Engineer: The target is acyl carrier protein from Mycolicibacterium fluoranthenivorans: MSDTVKGMTATREEVLLAVRELIAERLEIPLAEVPPEAPLFELSGMDSLKLMHGMLLVEQRFGVTVDTNKAITVQTVQDLADLLLSSMEDN

The starting binder is an antibody Fv: VH: QVQLQQSGAELMKPGASVKISCKATGYTFTDHDMEWVKQRPGHGLEWIGEIDPEDGDTHYNEKFKGKATFTADKSSNTAYMQLSSLTSEDSAVYYCARLDLGNGISLDYWGQGTSVTVSS VL: DIKMTQSPSSMYASLGERVTITCKASQDIFFFVNWFQQKPGKSPKTLIYRSKLLADGVPSRFSGSGSGQDYSLTISSLEYEDMGIYYCLQLFSYPLTFGSGTKLEIK

In silico complex, binder last:
């Protein structure tokens, strides 16, 4: 992502796409197999380590830090994207 | 004040089994996976595997499948590793270590180690 | 499995010297590296996580760097208390794997 994304409010759609792309890449599966409604632990090849890698890489891309107490409530791909959006708005 | 207190040294005969404990204090036991690590002189550190104490889910290094078995007891905040069918190659110091996922993924606290000696 | 090739296996250095220890991973591990110090008779102590972040209480003379497959630990000015064995660990993929260790001895 360019520097302009870090200095601008990213749309919900942009954040969701970025999250889906990072997860798909980490799991080595097609983007189409990472729909927004998918439960994170039902994605093919997902485990706790890969999920935390994904979260940390997304935080790095968007320059935010996610509250770990809120992170434990994340169940779906969309939930993760929404958590990141709320963390970006708090910046 | 996170502490991981391991059980004491064990002197074992070949073919026996041993169970090593790792009692956690100073944090919420179920919030962190527990890692197990083997150290033999001249062989460095080897990751044996891990257990999630919340649901009992495990990951084993394939090298140790059938050798090591992990359990956790939430009521006593204690993780366990059982080593079966002991041989002299199992003589080592064994560590538990806490996995912290929330700060960039680290083994942030280590137990003091448990020496297992298998007489040949 | 990801292999961590650590070098050197041992070294002698003088007080005040700059010391660098390296680990090369067999694939990209995206900064998910810990560095540990193990003093004689003690359990390992975490120095660095996520390639370059200092763990709490670790002196600022320790630093980590690297990217992709290539990572290093640097001690900017060696002190007597830094004697021990140093290990890297990748935490990117199961099974977690350590480097073979570097024994640091002081002349």
């Amino acid at each position: 992502m360019s520097d302009t994304v870090k200095g601008m409010t990213a749309t919900r759609e942009e954040v969701l796409l970025a999250v889906r792309e990072l997860i798909a890449e980490r799991l080595e599966i097609p983007l189409a197999e990472v729909p927004p409604e998918a439960p994170l632990f039902e994605l093919s090849g997902m485990d706790s380590l890969k999920l935390m890698h994904g979260m940390l890489l997304v935080e790095q891309r968007f320059g935010v830090t996610v509250d770990t107490n809120k992170a434990i409530t994340v169940q779906t791909v969309q939930d993760l994207a929404d958590l990141l959006l709320s963390s970006m708005e708090d910046n | 004040q996170v502490q991981l207190q391991q059980s004491g040294a064990e002197l074992m005969k070949p073919g026996a089994s041993v169970k090593i404990s790792c009692k956690a204090t100073g944090y919420t036991f179920t919030d962190h996976d527990m890692e197990w690590v083997k150290q033999r002189p001249g062989h460095g550190l080897e990751w044996i595997g891990e257990i999630d104490p919340e649901d009992g889910d495990t990951h084993y290094n394939e090298k140790f499948k059938g050798k090591a078995t992990f359990t956790a007891d939430k009521s006593s905040n204690t993780a366990y590793m059982q080593l079966s069918s002991l041989t002299s190659e199992d003589s080592a110091v064994y560590y538990c270590a806490r996995l912290d996922l929330g700060n960039g993924i680290s083994l942030d606290y280590w137990g003091q180690g448990t020496s297992v000696t298998v007489s040949s | 499995d990801i292999k961590m090739t650590q070098s050197p296996s041992s070294m002698y250095a003088s007080l005040g010297e700059r010391v660098t220890i390296t680990c090369k991973a067999s694939q990209d591990i995206f900064f998910f590296v810990n560095w540990f110090q193990q003093k004689p008779g003690k359990s390992p102590k975490t120095l660095i996580y996520r390639s370059k972040l200092l763990a709490d209480g670790v002196p600022s003379r320790f630093s980590g760097s690297g990217s992709g497959q290539d990572y290093s630990l640097t001690i900017s000015s060696l002190e007597y208390e830094d004697m021990g064995i140093y290990y890297c660990l990748q935490l990117f993929s199961y099974p977690l794997t350590f480097g073979s260790g570097t024994k640091l001895e002081i002349k």

Where do they meet?

Analyst: Every structure and outcome here is computed by a predictive model, with nothing measured in a lab. Numbering is sequential along each chain; binder residues are labelled heavy or light, and the rest are the target's.

The site is mostly helical. Heavy I105 lies against L49, M52, H53 and L56, and heavy L101 against M52. Light F32 covers H53, L56 and L57, light Y94 meets L49, and light R50 hydrogen-bonds to Q60 and the L56 backbone. The light L91 backbone hydrogen-bonds to H53, while light F92 packs against R26 and H53 and bonds to both through its backbone.

Engineer: Does heavy G104V/I105H enhance affinity over the start?

Analyst: No, predicted affinity is diminished. Heavy G104 only grazes L56, but heavy I105 sits on a largely nonpolar patch that probably suits polar histidine poorly. The variant has no reliable pose to confirm that.

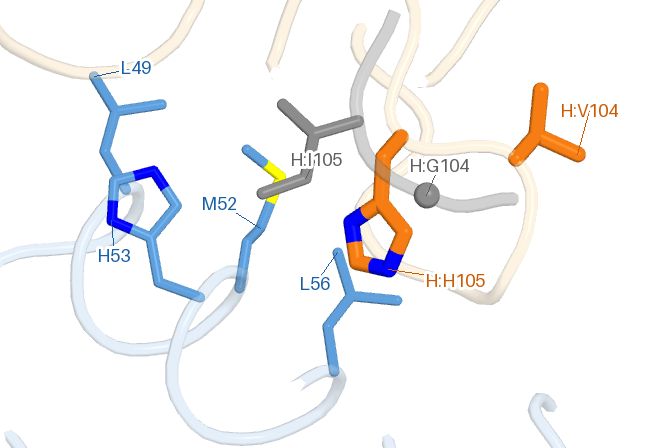
Heavy G104V/I105H near target L49, M52, H53 and L56, with old side chains gray, new ones orange and target residues blue. In every panel, a dashed line is a polar contact in that particular model; the text counts only contacts that most of the models share.

Engineer: With heavy I105P and light F92V/Y94E, would binding suffer?

Analyst: Yes, it is predicted to suffer, and the new contacts are uncertain. Proline may distort the heavy loop, while the light chain gives up rings that lie against R26, H53 and L49.

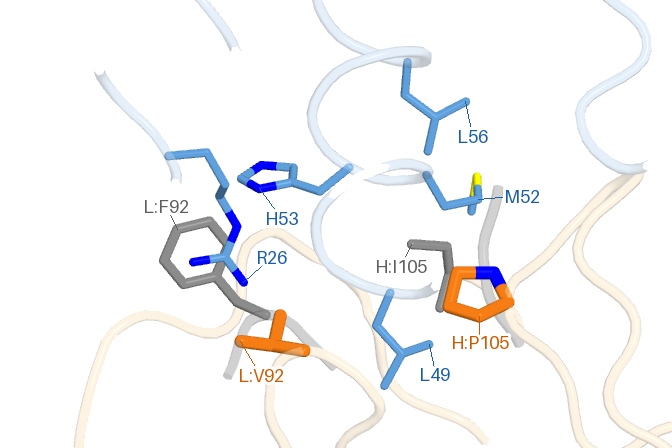
Heavy I105P and light F92V near target R26, L49, M52, H53 and L56.

Engineer: Does light R50W/F92H hold on as well as before?

Analyst: No, it is modelled to hold less well, without a clear placement. Tryptophan probably cannot reproduce arginine's bonds to L56 and Q60, and histidine offers R26 and H53 a smaller, more polar ring.

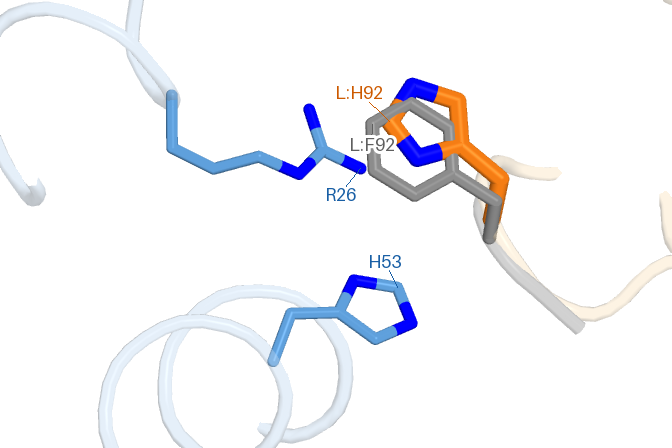
Light F92H, laid onto the earlier pose, near target R26 and H53.

Engineer: What would you expect from heavy G104Y with light F32Q/L91I?

Analyst: Expect roughly unchanged binding, so the start remains the incumbent. Heavy Y104 finds no lasting contact, light Q32 keeps H53 but loses both leucines, and light I91 brushes L49 without the bond to H53. The contacts don't explain why these losses cost so little.

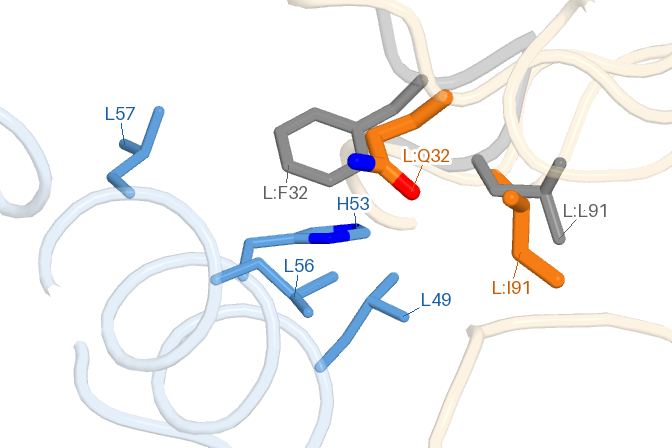
Light F32Q/L91I near target L49, H53, L56 and L57.

Engineer: Does light F92Q/S93F enhance affinity?

Analyst: No, computed affinity falls, and no dependable pose emerges. Losing the ring against R26 and H53 may hurt, as may adding bulk where light S93 only skims them.

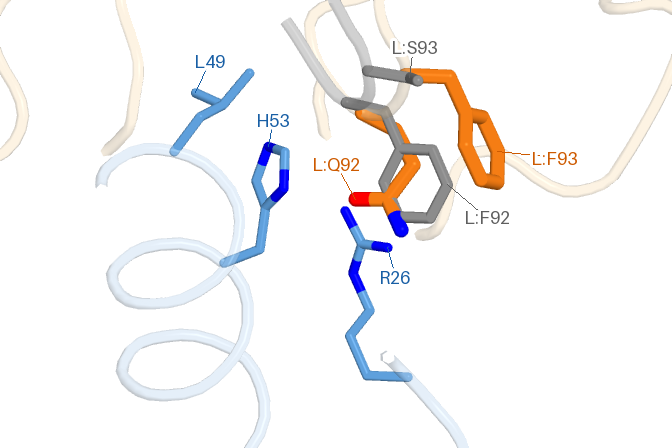
Light F92Q/S93F near target R26, L49 and H53.

Engineer: If heavy L101G and light F92Y were made, would binding suffer?

Analyst: No, predicted binding actually improves, making this the incumbent. Light Y92 keeps the ring packing and the backbone bond to R26, though not to H53. Heavy G101 nearly lets go of M52, but heavy L99 takes it up, and light Y94 gains a hydrogen bond to S48. These adjustments may explain the gain, which neither mutation can claim alone.

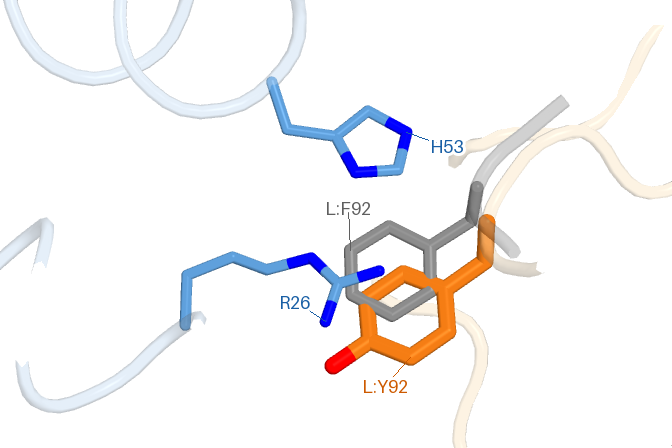
Light F92Y near target R26 and H53.

Engineer: Does heavy L99N with light Y92F hold on as well?

Analyst: No, far less well in the prediction, with no trustworthy pose. Polar asparagine plausibly forfeits leucine's new contact with M52, although the tyrosine hydroxyl disappears in the same step.

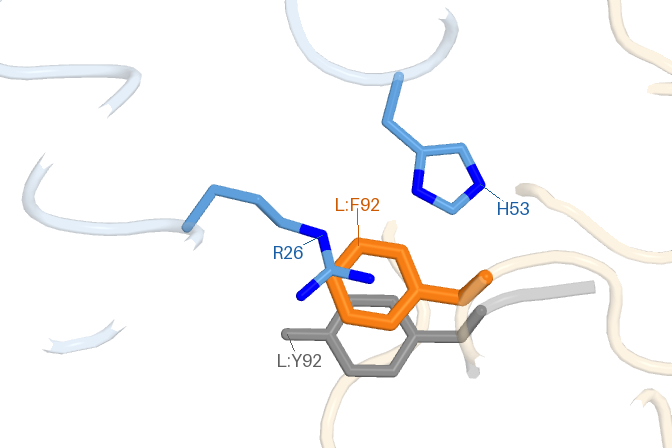
Light Y92F near target R26 and H53.

Engineer: What should I expect from heavy H59Y with light Y94W?

Analyst: Expect weaker binding, likely. Heavy Y59 loses histidine's faint touch on D47 and S48. Light W94 still lies against D47 and L49, but hydrogen-bonds to D47 instead of S48. Other contacts are gained, so the cause is unclear.

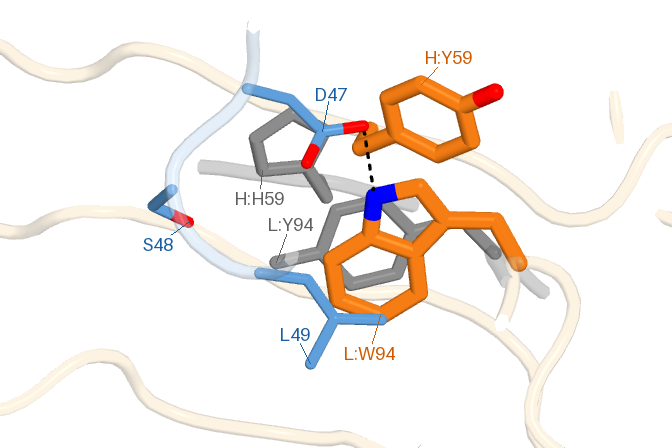
Heavy H59Y and light Y94W near target D47, S48 and L49.

Engineer: Does heavy G104S with light Y92F show enhanced affinity?

Analyst: No, predicted affinity is comparable, and the incumbent stays. Heavy S104 makes no stable contact, light F92 keeps tyrosine's contacts, and light R50 loses its bond to Q60. The hydroxyl seems dispensable, which points to heavy L99N in the earlier large drop.

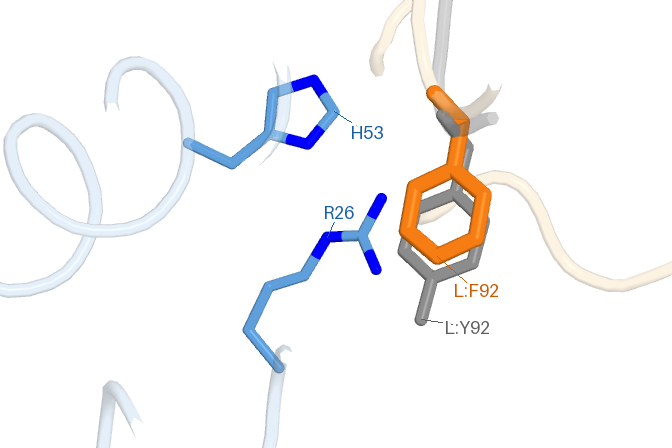
Light Y92F beside target R26 and H53.

Engineer: Would binding suffer with heavy L99I/G101R and light Y92N?

Analyst: Yes, modelled binding suffers. Heavy I99 leaves M52, though heavy R101 reaches it. Light N92 makes backbone bonds to R26 and H53 but no longer packs against them, hinting that those bonds cannot replace a ring.

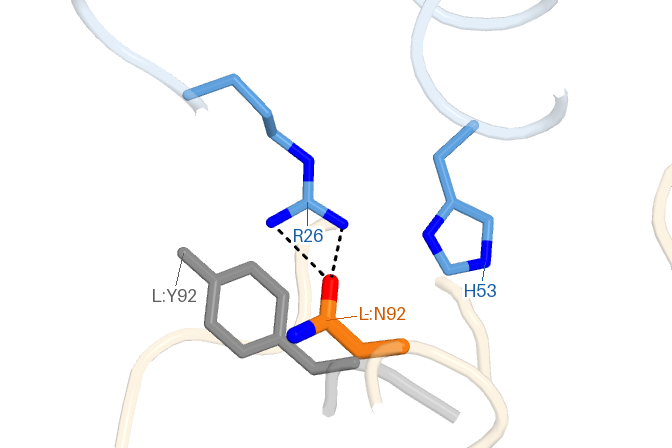
Light Y92N near target R26 and H53.

Engineer: Does light L91Q/Y92W/Y94V still hold on as well?

Analyst: No, its predicted hold is weaker and its placement unresolved. Valine lacks the hydroxyl that light Y94 can offer S48, and tryptophan may crowd R26 and H53, beside the light L91 backbone bond.

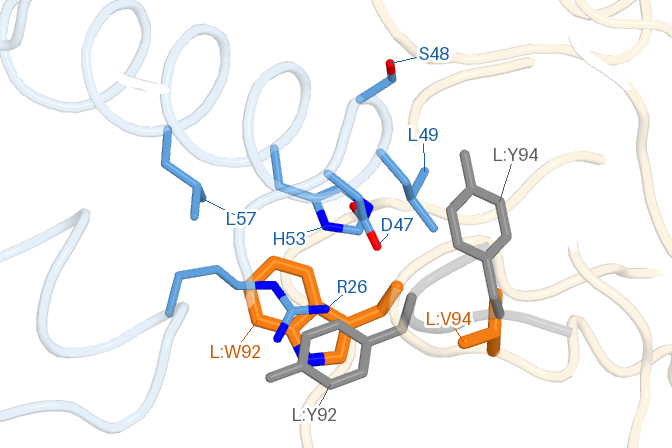
Light Y92W/Y94V near target R26, D47, S48, L49, H53 and L57.

Engineer: What would you expect from heavy S106I with light S93R/Y94R?

Analyst: Expect stronger binding, probably, and this becomes the incumbent. Light R93 replaces glancing contacts with a salt bridge to E28, and light R94 trades tyrosine's contacts for one to D47. Matching these acidic loop residues is the likely benefit. However, the pose also shifts: heavy I105 regains L49, light F30 and F31 reach L57, and heavy L99 leaves M52. Heavy 106 has no lasting contact either way but could act indirectly.

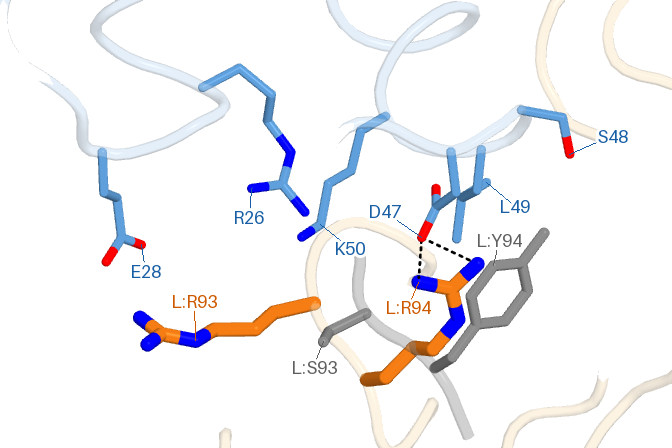
Light S93R/Y94R near target R26, E28, D47, S48, L49 and K50.

Engineer: Does light Y92G/R94Y enhance affinity over that incumbent?

Analyst: No, predicted affinity is diminished. Glycine keeps the backbone bond to R26 but has no side chain to pack. Tyrosine recovers the S48 bond at the expense of the D47 salt bridge. Either loss could matter.

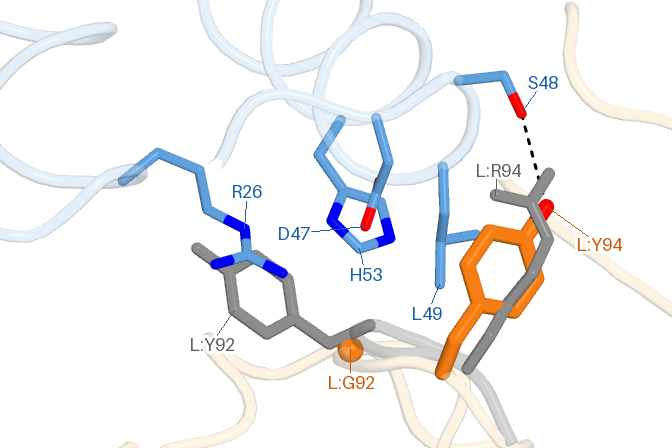
Light Y92G/R94Y, with the old binder laid onto the new pose, near target R26, D47, S48, L49 and H53.

Engineer: Would heavy I105L with light Y92L hurt binding?

Analyst: Yes, severely in the prediction, leaving no credible pose. Leucine branches differently from the isoleucine on the nonpolar patch and lacks tyrosine's flat face for R26 and H53. Shape apparently matters as well as hydrophobicity.

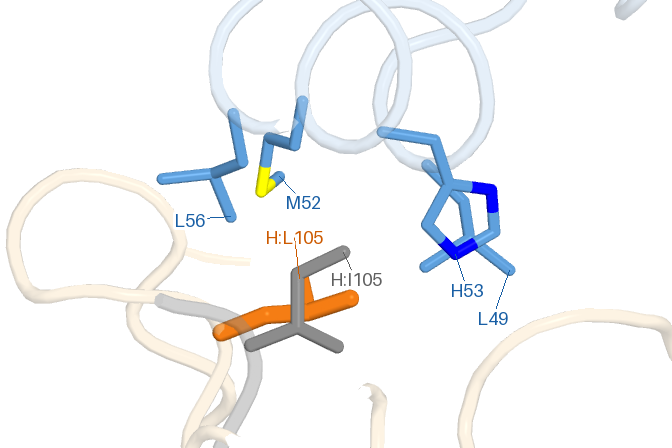
Heavy I105L near target L49, M52, H53 and L56.

Engineer: Does heavy G101L with light F30N hold on as well?

Analyst: Yes, and it is predicted to hold even better, so both carry forward. Where glycine only skims M52 and L56, heavy L101 rests against S48 and L49, different partners from those at the start. Light N30 keeps L57, while light F31 loses it. The added leucine packing may be the benefit, though it isn't isolated.

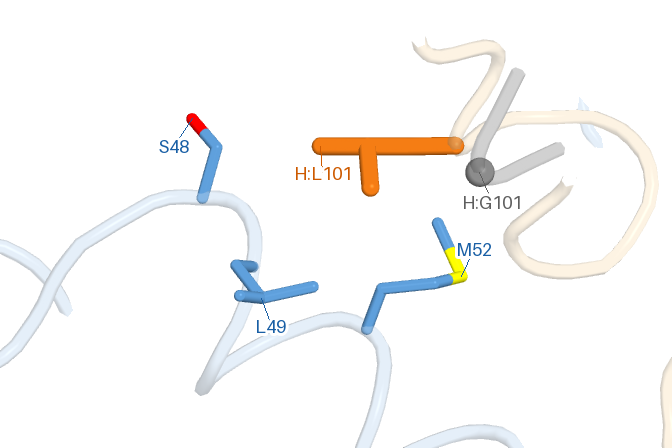
Heavy G101L near target S48, L49 and M52.

Engineer: What do you expect from heavy D57E/L101G with light L91E?

Analyst: Expect much weaker binding, with no settled pose. Glycine removes that leucine packing, and light E91 may bury a charge near the backbone bond to H53. Heavy D57 has no regular contact to lose.

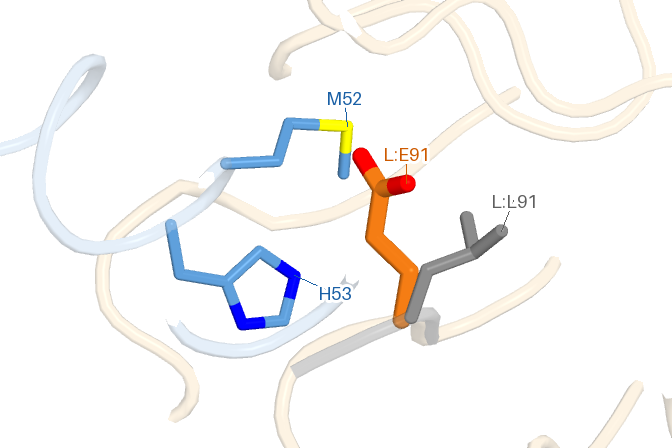
Light L91E near target M52 and H53.

Engineer: Does heavy L101I with light F32S enhance affinity?

Analyst: No, computed affinity drops sharply. Heavy I101 keeps S48 and L49 and adds M52, while light S32 swaps packing across H53, L56 and L57 for a hydrogen bond to H53. Serine may be too small, since the tolerated glutamine still packs against H53, but that comparison involves a different background.

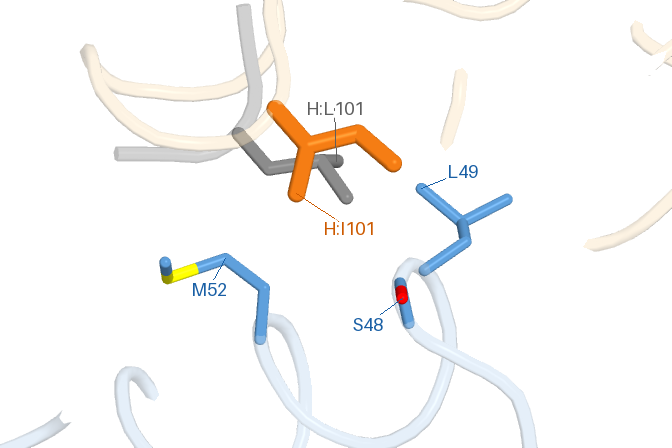
Heavy L101I near target S48, L49 and M52.

Engineer: Which design is best overall?

Analyst: The one carrying heavy S106I and light F30N/F92Y/S93R/Y94R: VH: QVQLQQSGAELMKPGASVKISCKATGYTFTDHDMEWVKQRPGHGLEWIGEIDPEDGDTHYNEKFKGKATFTADKSSNTAYMQLSSLTSEDSAVYYCARLDLGNGIILDYWGQGTSVTVSS VL: DIKMTQSPSSMYASLGERVTITCKASQDINFFVNWFQQKPGKSPKTLIYRSKLLADGVPSRFSGSGSGQDYSLTISSLEYEDMGIYYCLQLYRRPLTFGSGTKLEIK

Its predicted binding is far better than the start's, with moderate confidence in the interface.

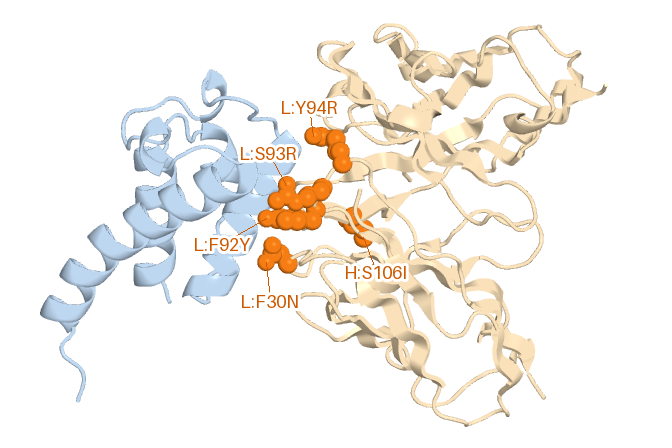
The final complex, with the target pale blue, the binder pale orange and side chains that differ from the start as orange spheres.

Engineer: What does this target want from a binder?

Analyst: The predictions favor a closely fitted nonpolar centre: isoleucine at heavy 105 against L49, M52, H53 and L56, phenylalanine at light 32 over H53, L56 and L57, and, in the final pose, leucine at heavy 101 on S48 and L49. They favor tyrosine or phenylalanine at light 92 against R26 and H53, with arginines at light 93 and 94 reaching E28 and D47.

They disfavor replacing heavy I105, putting other tested residues at light 92, serine at light 32, or glutamate at light 91. Because every step combines mutations, each of these preferences remains an inference.